# Design review: a nanobody against Cerebellin 7

The nanobody covered a patch of strands and adjoining loops on Cerebellin 7 from Cypriniformes, a surface where aliphatic and aromatic side chains lay among polar and charged ones. All structures and changes in binding described here were computed, and none was measured in the lab.

Target sequence: MSRTILYPLLLLLFSSASRSEVPQAEGTEHLNVEERGALLASGEFEQHFLSGIHFELAELRSTVSSLKKRLQVTEEQLEQLKRKEYKVAFAATLGPIGNLGPFNTEITLVYKDVFVNEGRAYNPTTGIFTAPVKGVYFFTFSGHNRSSKAMGLRLLKNGQQMITVFNHPLGDRFETGSNSISLTLNEGDHVYMRLRANTWVFDNENDHTSFNGHLLFSI

Starting nanobody: QVQLQESGGGLVQPGGSLRLSCAASGFTVNDYGMSWVRQAPGEGREWVSSIEANLPLTWYADSVKGRFTIARDNVKNTLYLLMDSLKSDDTAVYYCAKAKEGNPRTSYDYWGQGTQVTVSS

Backbone model:
């Protein structure tokens, strides 16, 4: 393949489908058409043209190297984020205790029958969830009772009421109520359920009364 | 009738310790959230510490965490605040407060008269 054919092919590679009549390499822009033609005839145009291509390749290699480094850093950061993923989830019920309450004062509900306790953040002896990491958490609870007395359930964060269920007395039917919330928690924050004074709740082997939660994402 | 009576305040040097007591009558301390709240001269009231009803859960203001300990004695029906590593910034009147139903940190229906703590070099 002669040099005459190579230069037109290179021009197509770096320009539109139309090729220039006289190629212009870096450092020849001050030359007229005759001088560019003389360079073509002498082989000096080939040296200037190849030098321009080498410069462009060096710039491209530098850019590719920079992009590869940025990609590597990004991939390492992504892997570190994946390794920091925490697994926190619990689900528990009161179990087959029958009626609980009424009492003259509020009590903390202890859900002893545990389905899930990933991360061991729920304590089935005390009924307290303790956030192991800062994050946004989802909580939901369900309560069930014979409606001859009220049912009053409170979800608390660190001694502060967040959301409730309160079902008024409504004859002898069993009634169910539930509520849910997303909460931002710091490490060590406590979430727990209380049964209001002078109200009652029911559970049996069918798991009607439950407390559940999980980490949505750490922050 | 509900009554709260603080005691155990006094003058102490920086780095010293005090134990405040809050004797309660007319209710059972363990059945309610209980708090300590302080007021420095010329300042508003600042929450210090709380303990949850019927649970050993306790909370502390950042300014006292690691130095103060809240406790209750159900036999004596008494709330305590154990204060260690006292600083001049801890100078205040300390009040014992009984929470309303279910909210030990945010809503109080009874207060004591307070006890003065003075930390001076």
């Amino acid at each position: 393949m002669s040099r005459t054919i190579l230069y037109p092919l290179l021009l197509l590679l770096f320009s539109s489908a139309s090729r220039s009549e006289v190629p212009q390499a870096e450092g020849t822009e001050h030359l007229n058409v005759e001088e560019r033609g003389a360079l073509l005839a002498s082989g000096e145009f080939e040296q200037h043209f190849l030098s321009g291509i080498h410069f462009e390749l060096a710039e491209l290699r530098s850019t590719v190297s920079s992009l590869k480094k940025r990609l590597q850093v990004t991939e390492e950061q992504l892997e570190q984020l994946k390794r920091k993923e925490y697994k926190v989830a619990f689900a528990a019920t009161l179990g087959p205790i029958g009626n609980l309450g009424p009492f003259n004062t509020e009590i903390t509900l202890v859900y002893k029958d545990v389905f899930v306790n990933e991360g061991r953040a729920y304590n089935p002896t005390t009924g307290i969830f303790t956030a192991p990491v800062k994050g946004v958490y989802f909580f939901t609870f369900s309560g069930h009772n014979r409606s001859s007395k009220a049912m009053g359930l409170r979800l608390l964060k660190n001694g502060q009421q967040m959301i409730t269920v309160f079902n008024h007395p409504l004859g002898d039917r069993f009634e169910t109520g539930s509520n849910s919330i997303s909460l931002t928690l710091n490490e060590g924050d406590h979430v727990y359920m209380r049964l209001r004074a002078n109200t009652w709740v029911f559970d049996n082997e069918n798991d009607h009364t439950s407390f559940n939660g999980h980490l949505l994402f750490s922050i | 009738q509900v009554q709260l009576q603080e005691s155990g305040g006094g003058l102490v040097q920086p780095g010293g310790s005090l134990r405040l007591s809050c004797a309660a009558s007319g209710f059972t301390v363990n059945d309610y959230g209980m708090s300590w709240v302080r007021q420095a001269p010329g300042e508003g009231r600042e929450w210090v510490s709380s303990i949850e009803a019927n649970l050993p859960l306790t909370w502390y203001a950042d300014s006292v965490k690691g130095r103060f300990t809240i406790a209750r004695d159900n036999v004596k029906n008494t709330l305590y605040l154990l204060m260690d590593s006292l600083k001049s910034d801890d100078t205040a009147v300390y009040y014992c407060a009984k929470a309303k139903e279910g909210n030990p940190r945010t809503s109080y229906d009874y207060w004591g008269q307070g006890t003065q703590v003075t930390v001076s070099s």

Numbering is sequential along each chain and follows no antibody scheme. In the starting model, the binder's CDR2 set Glu52, Leu55, Leu57 and Trp59 on and around target Tyr192. Asp31 in CDR1 rested on target Thr105, while CDR3 reached from target Glu106 to Gly159 and Gln160. Each round made swaps in the baseline, meaning the best binder so far.

Round 1. Modeling suggested that, upon E101Y, the binder lost affinity for the target. Glu101 in CDR3 had formed salt bridges with target Arg154 and Arg196, despite lying near the like charge of target Glu106. The tyrosine variant could not be placed reliably, perhaps because this pose depended on those salt bridges.

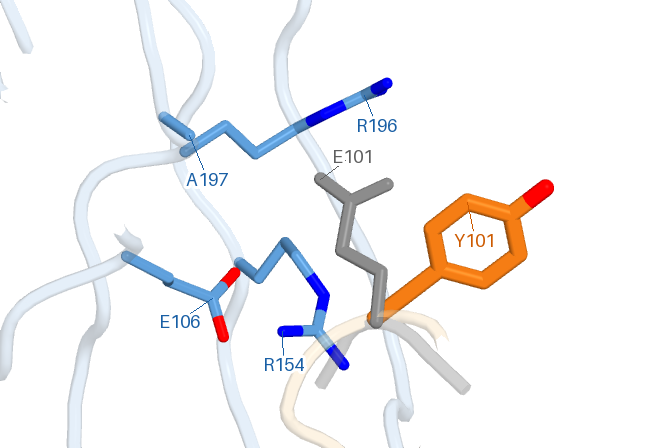
E101Y beside target Glu106, Arg154 and Arg196, with the old side chain gray, the new one orange and target residues blue. Throughout, dashed lines are the polar contacts of just the one model drawn; the text goes by what most predictions agree on, which may be fewer bonds.

Round 2. The prediction for N103H was that binding went down. Asn103 in CDR3 had only grazed target Gly159, Gln160 and Gln161. Such light contacts did not explain why the histidine variant lacked a dependable pose.

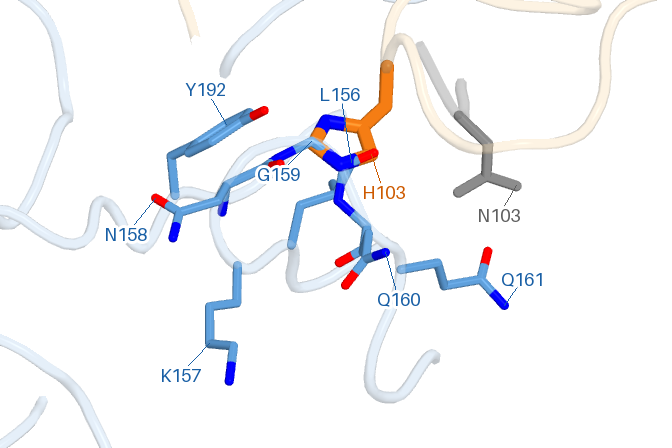
N103H overlaid on the earlier pose, near target Gly159, Gln160 and Gln161.

Round 3. L57F/W59S/N103S was predicted to be affinity-reducing. In CDR2, Leu57 had nestled against target Ile128, His190 and Tyr192, while Trp59 covered target Asn158 and Gly159 and hydrogen-bonded to the former. Serine would leave much of that surface bare, but the uncertain pose could not be pinned on any single swap.

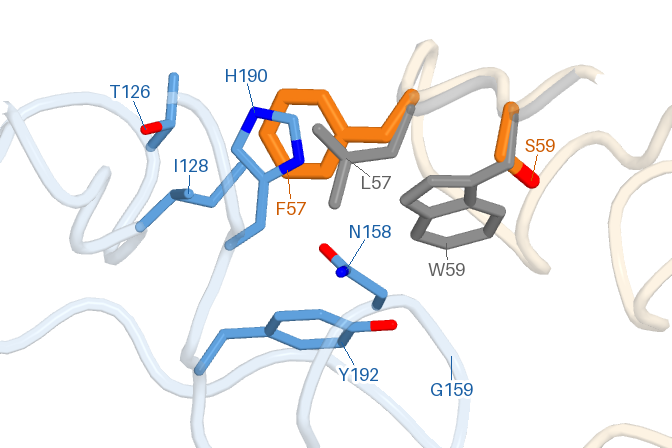
W59S and L57F overlaid on the earlier pose, near target Ile128, Asn158, His190 and Tyr192.

Round 4. With D31L/N103P/R105Y, the binder lost affinity in the model. Binder Asp31 had leaned on target Thr105, and binder Asn103 and Arg105 had skimmed the loop around target Gly159. No clear pose emerged. Proline may have restricted the CDR3 backbone, although its effect was not isolated.

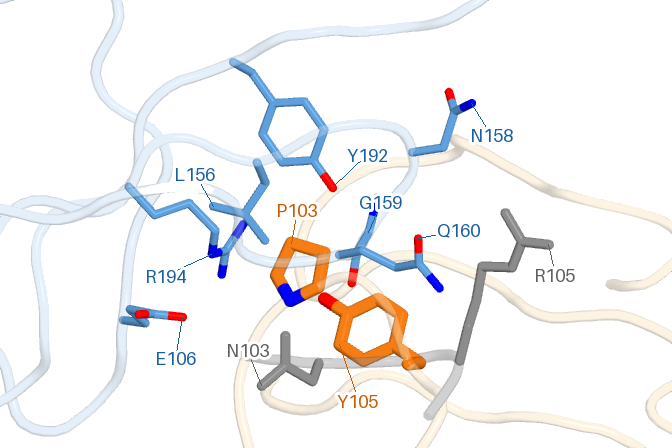
N103P and R105Y overlaid on the earlier pose, near target Asn158, Gly159 and Gln160.

Round 5. For N54Q/G102H/R105T, computed binding was down. All three binder positions had made only glancing contact: Asn54 with target Glu106, Gly102 with target Glu106 and Leu156, and Arg105 with target Asn158 and Gly159. The variant's placement was uncertain, possibly because histidine needs room that glycine does not.

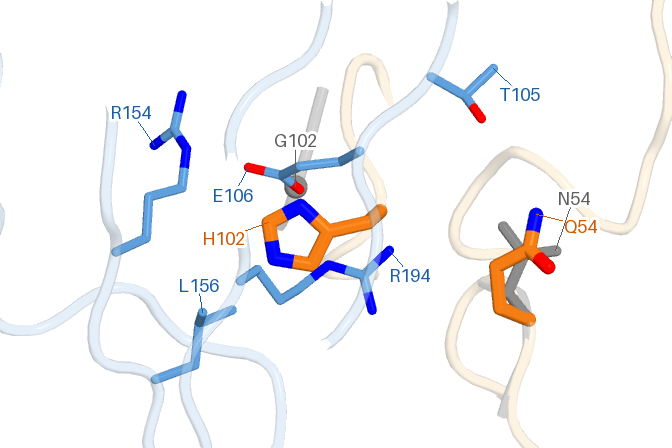
G102H and N54Q overlaid on the earlier pose, near target Glu106 and Leu156.

Round 6. G33Q was modeled as affinity-enhancing and became the baseline. Gly33 in CDR1 had made no lasting contact, whereas glutamine's long, amide-tipped side chain hydrogen-bonded to the backbone of target Gly159. Binder Pro104 lost its packing against that glycine.

Other contacts shifted too. Binder Glu52 now formed a salt bridge with target Arg194, and binder Trp59 added a hydrogen bond to target His190. Binder Glu101 exchanged its salt bridges for hydrogen bonds to the backbone of target Glu106 and Ala197.

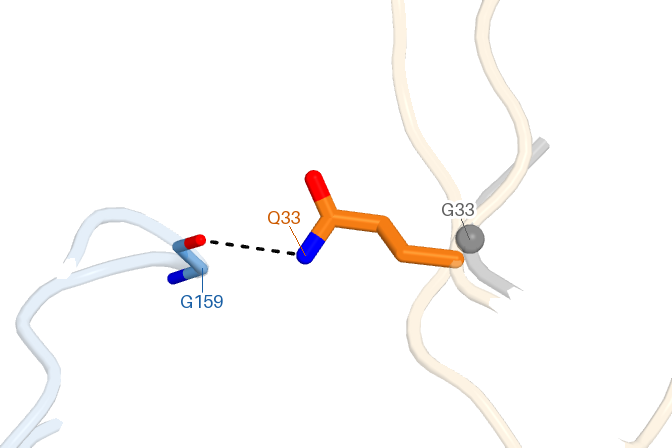
G33Q beside target Gly159.

Round 7. Modeling suggested that E52W/E101T/N103D cost the binder much of its affinity. Binder Glu52 had hydrogen-bonded to target Tyr192 and paired with target Arg194, a role that a bulky, neutral tryptophan would struggle to fill. Threonine may also have been too short for binder Glu101's hydrogen bonds. The variant found no convincing pose.

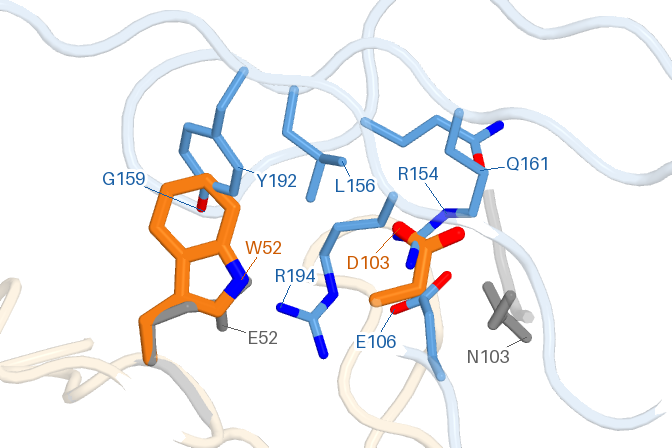
E52W and N103D overlaid on the earlier pose, near target Gln161, Tyr192 and Arg194.

Round 8. The call for Q33L/W59L/E101S was that predicted binding fell sharply. Leucine side chains cannot make the hydrogen bonds that binder Gln33 had made to target Gly159, or that binder Trp59 had made to target Asn158 and His190. Serine also shortened the reach of binder position 101, so several losses could have unsettled the pose.

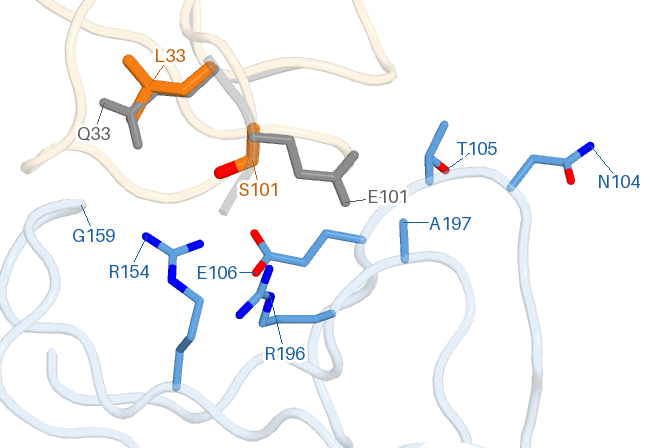
E101S and Q33L overlaid on the earlier pose, near target Glu106, Gly159 and Ala197.

Round 9. A53G/E101Y/P104N was computed to be strongly affinity-reducing. Binder Ala53 and Pro104 had merely brushed target Arg194 and Gln161, respectively, while binder Glu101 had bonded to the target backbone. Adding a glycine and removing a proline may have loosened CDR2 and CDR3, but there was no trustworthy pose to confirm this.

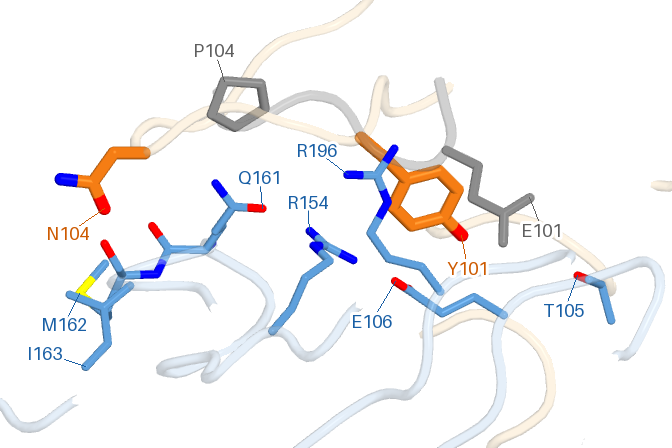
E101Y and P104N near target Glu106, Arg154, Gln161 and Arg196.

Round 10. Upon E52Y/N54G/P104S, the binder lost a great deal of modeled affinity. Binder Asn54 and Pro104 had been marginal contacts, but tyrosine removed the charge that binder Glu52 had offered target Arg194. As in round 7, an aromatic residue here accompanied an unresolved pose, again alongside other swaps.

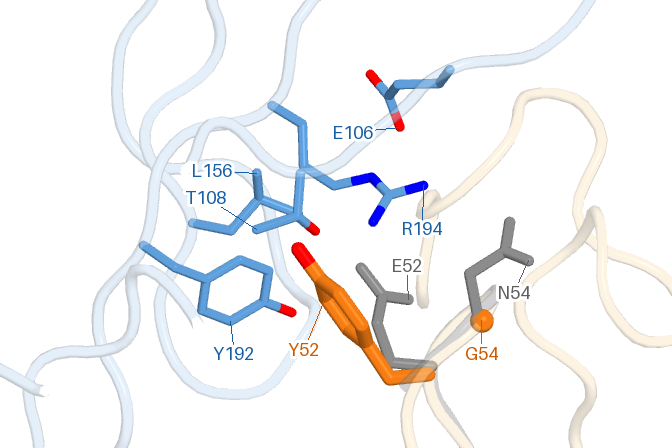
E52Y and N54G overlaid on the earlier pose, near target Glu106, Tyr192 and Arg194.

Round 11. For Y32T/A53E/G102E, predicted binding was far down. The original binder residues had lightly touched target Thr105, Arg194 and Arg196, respectively. Although glutamates might seem to suit those arginines, no firm pose formed. Crowding at two formerly small positions or repulsion from target Glu106 could have contributed.

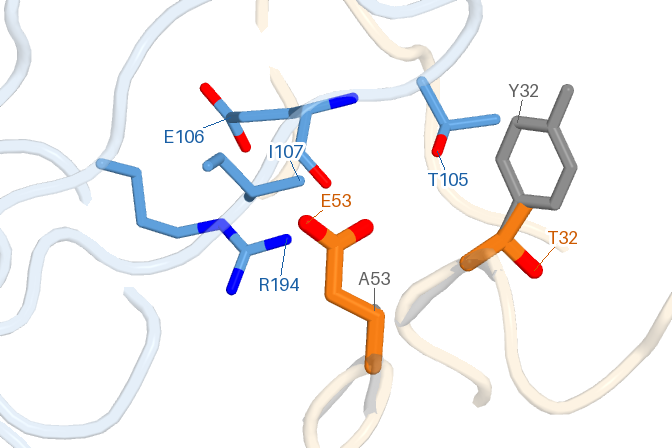
A53E and Y32T overlaid on the earlier pose, near target Thr105, Glu106 and Arg194.

Round 12. Q33L was predicted to be strongly affinity-reducing. Leucine kept much of binder Gln33's bulk but lacked the amide that had bonded to the backbone of target Gly159, and the pose became unreliable. Together with round 6, this suggested that the position needed a hydrogen-bonding group and that size alone was insufficient.

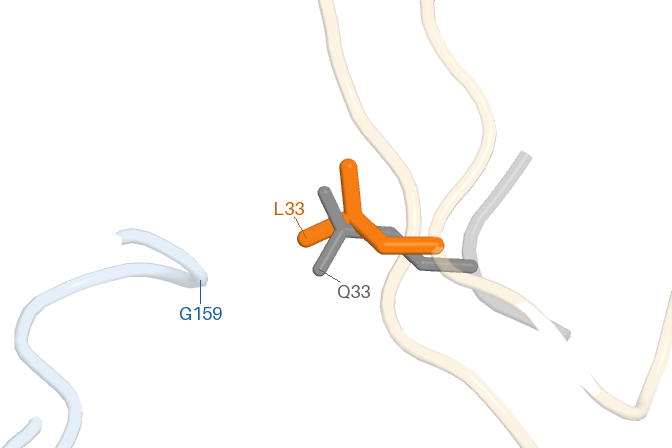
Q33L beside target Gly159.

Round 13. Modeling suggested that, upon E101Y, the binder roughly retained its affinity, and the baseline stood. Tyrosine kept the packing against target Glu106 and the bond to target Ala197's backbone. It gave up the bond to Glu106's backbone but also removed the like-charge pairing, plausibly an even trade. Unlike in round 1, binder Glu101 had no salt bridges to lose.

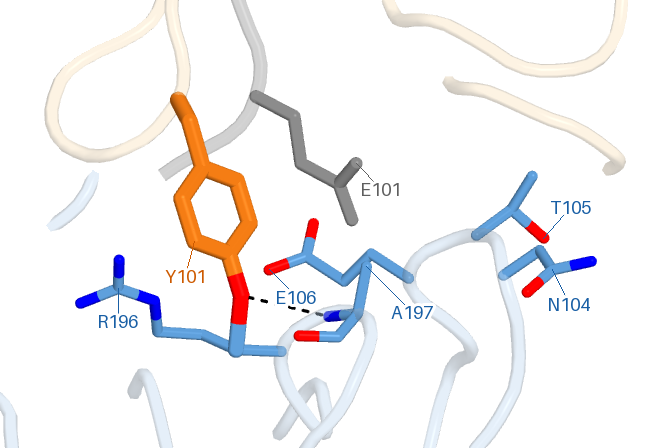
E101Y beside target Glu106, Arg196 and Ala197.

Round 14. The prediction for W59H/E101N/G102Q was a steep drop in binding. Binder Trp59 had spanned target Asn158, Gly159, His190 and Tyr192, which histidine's smaller ring probably could not do. The CDR3 swaps also shortened Glu101 and enlarged Gly102 near target Arg196, so the cause of the ill-defined pose remained open.

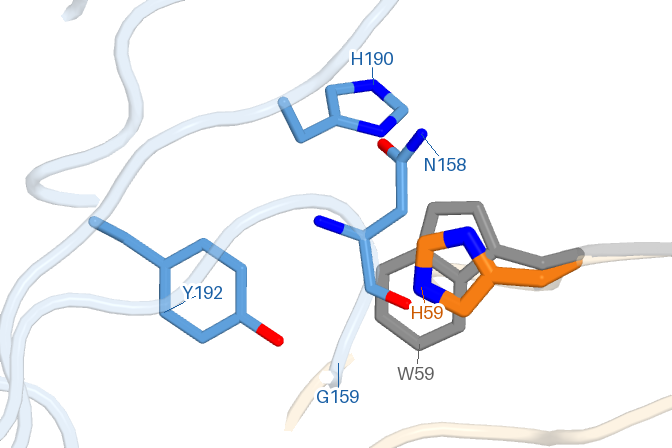
W59H overlaid on the earlier pose, near target Asn158, Gly159, His190 and Tyr192.

Round 15. Q33A/A99I/E101Y was modeled as strongly affinity-reducing. No secure pose remained. Since E101Y alone had been tolerated on this baseline, the likelier causes were the loss of binder Gln33's bond to target Gly159 or added bulk at Ala99, a CDR3 residue with no steady target contact.

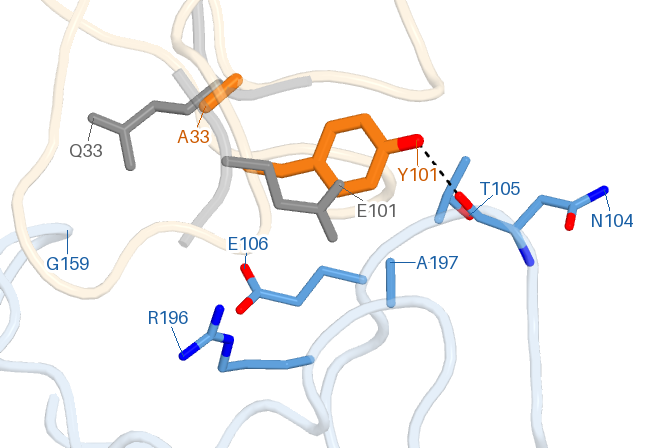
E101Y and Q33A near target Glu106, Gly159 and Ala197.

Round 16. With N103H, the binder kept about the same predicted affinity, and the baseline was unchanged. Histidine, like asparagine, only skirted target Arg154 and Gln161. The same swap had hurt in round 2, so binder Gln33 may have made the interface more tolerant.

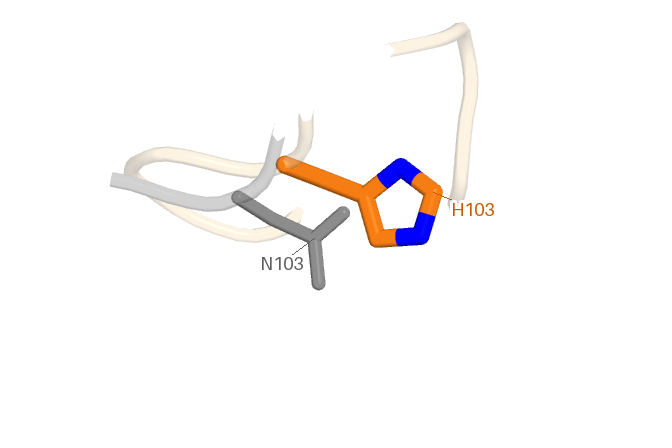
N103H, with no target residue close enough to be drawn.

Round 17. For L57S, computed binding was down by a wide margin. Binder Leu57 had fitted against target Ile128 and the rings of His190 and Tyr192. A small, polar serine presumably left that hydrophobic contact unfilled, and the binder could no longer be placed with confidence.

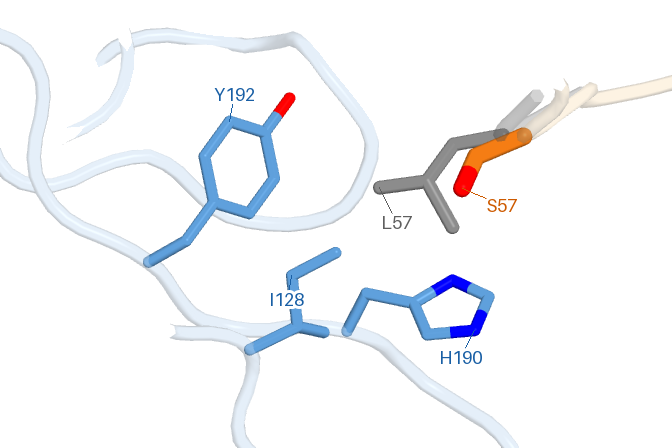
L57S overlaid on the earlier pose, near target Ile128, His190 and Tyr192.

Round 18. E101Y/N103H/Y108F was predicted to be strongly affinity-enhancing and became the baseline. In place of glutamate's bonds to the target backbone, binder Tyr101 lay against target Glu106, Arg154, Leu156 and Arg194 and hydrogen-bonded to Arg194. A neutral ring with a polar tip plausibly suited this mix of charged and nonpolar groups. Binder His103 only grazed target Gly159, and binder position 108 made no steady contact before or after.

Elsewhere, binder Asn54 gained a hydrogen bond to target Arg194, binder Gly102 bonded backbone to backbone with target Gln161, and binder Pro104 returned to target Gly159. Binder Leu55 lost its packing against target Thr108. E101Y and N103H had each been neutral on the same baseline, and Y108F was never tried alone, so the gain could be credited only to the combination.

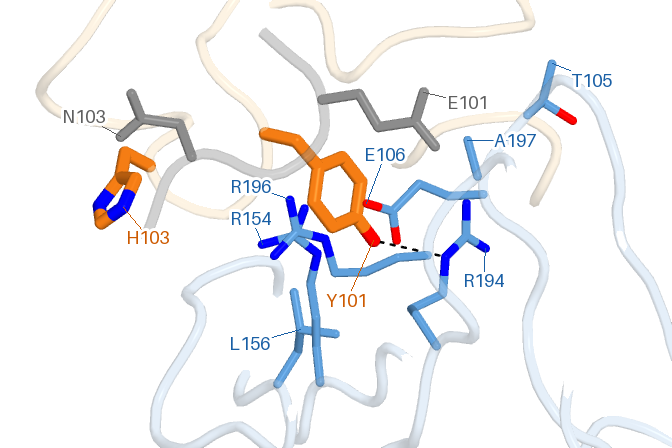
E101Y and N103H near target Glu106, Arg154, Leu156 and Arg194.

The best design overall carried G33Q/E101Y/N103H/Y108F. Its interface was modeled with confidence, and its predicted binding was far better than that of the start.

Final nanobody: QVQLQESGGGLVQPGGSLRLSCAASGFTVNDYQMSWVRQAPGEGREWVSSIEANLPLTWYADSVKGRFTIARDNVKNTLYLLMDSLKSDDTAVYYCAKAKYGHPRTSFDYWGQGTQVTVSS

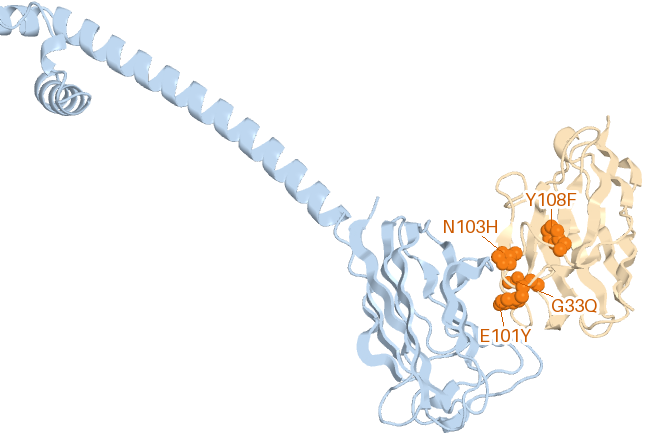
The whole final complex, with the target pale blue, the binder pale orange and side chains that differ from the start as orange spheres.

Against this target, the predictions favored a glutamine at binder position 33 to reach the backbone of target Gly159, and a hydrophobic leucine at binder position 57 against target Ile128, His190 and Tyr192. Single swaps supported both. They also favored keeping the binder's acidic Glu52 by target Tyr192 and Arg194 and its broad, hydrogen-bonding Trp59 over target Asn158, although those two were changed only in combinations. At binder position 101, tyrosine was preferred only in the company of Gln33, His103 and Phe108.

The clearest things to avoid were leucine at binder position 33 and serine at 57. Every variant that enlarged binder Gly102 or made position 52 aromatic also lost predicted affinity, always with other swaps present. Swaps that had failed on one baseline proved worth revisiting once the surrounding contacts had changed.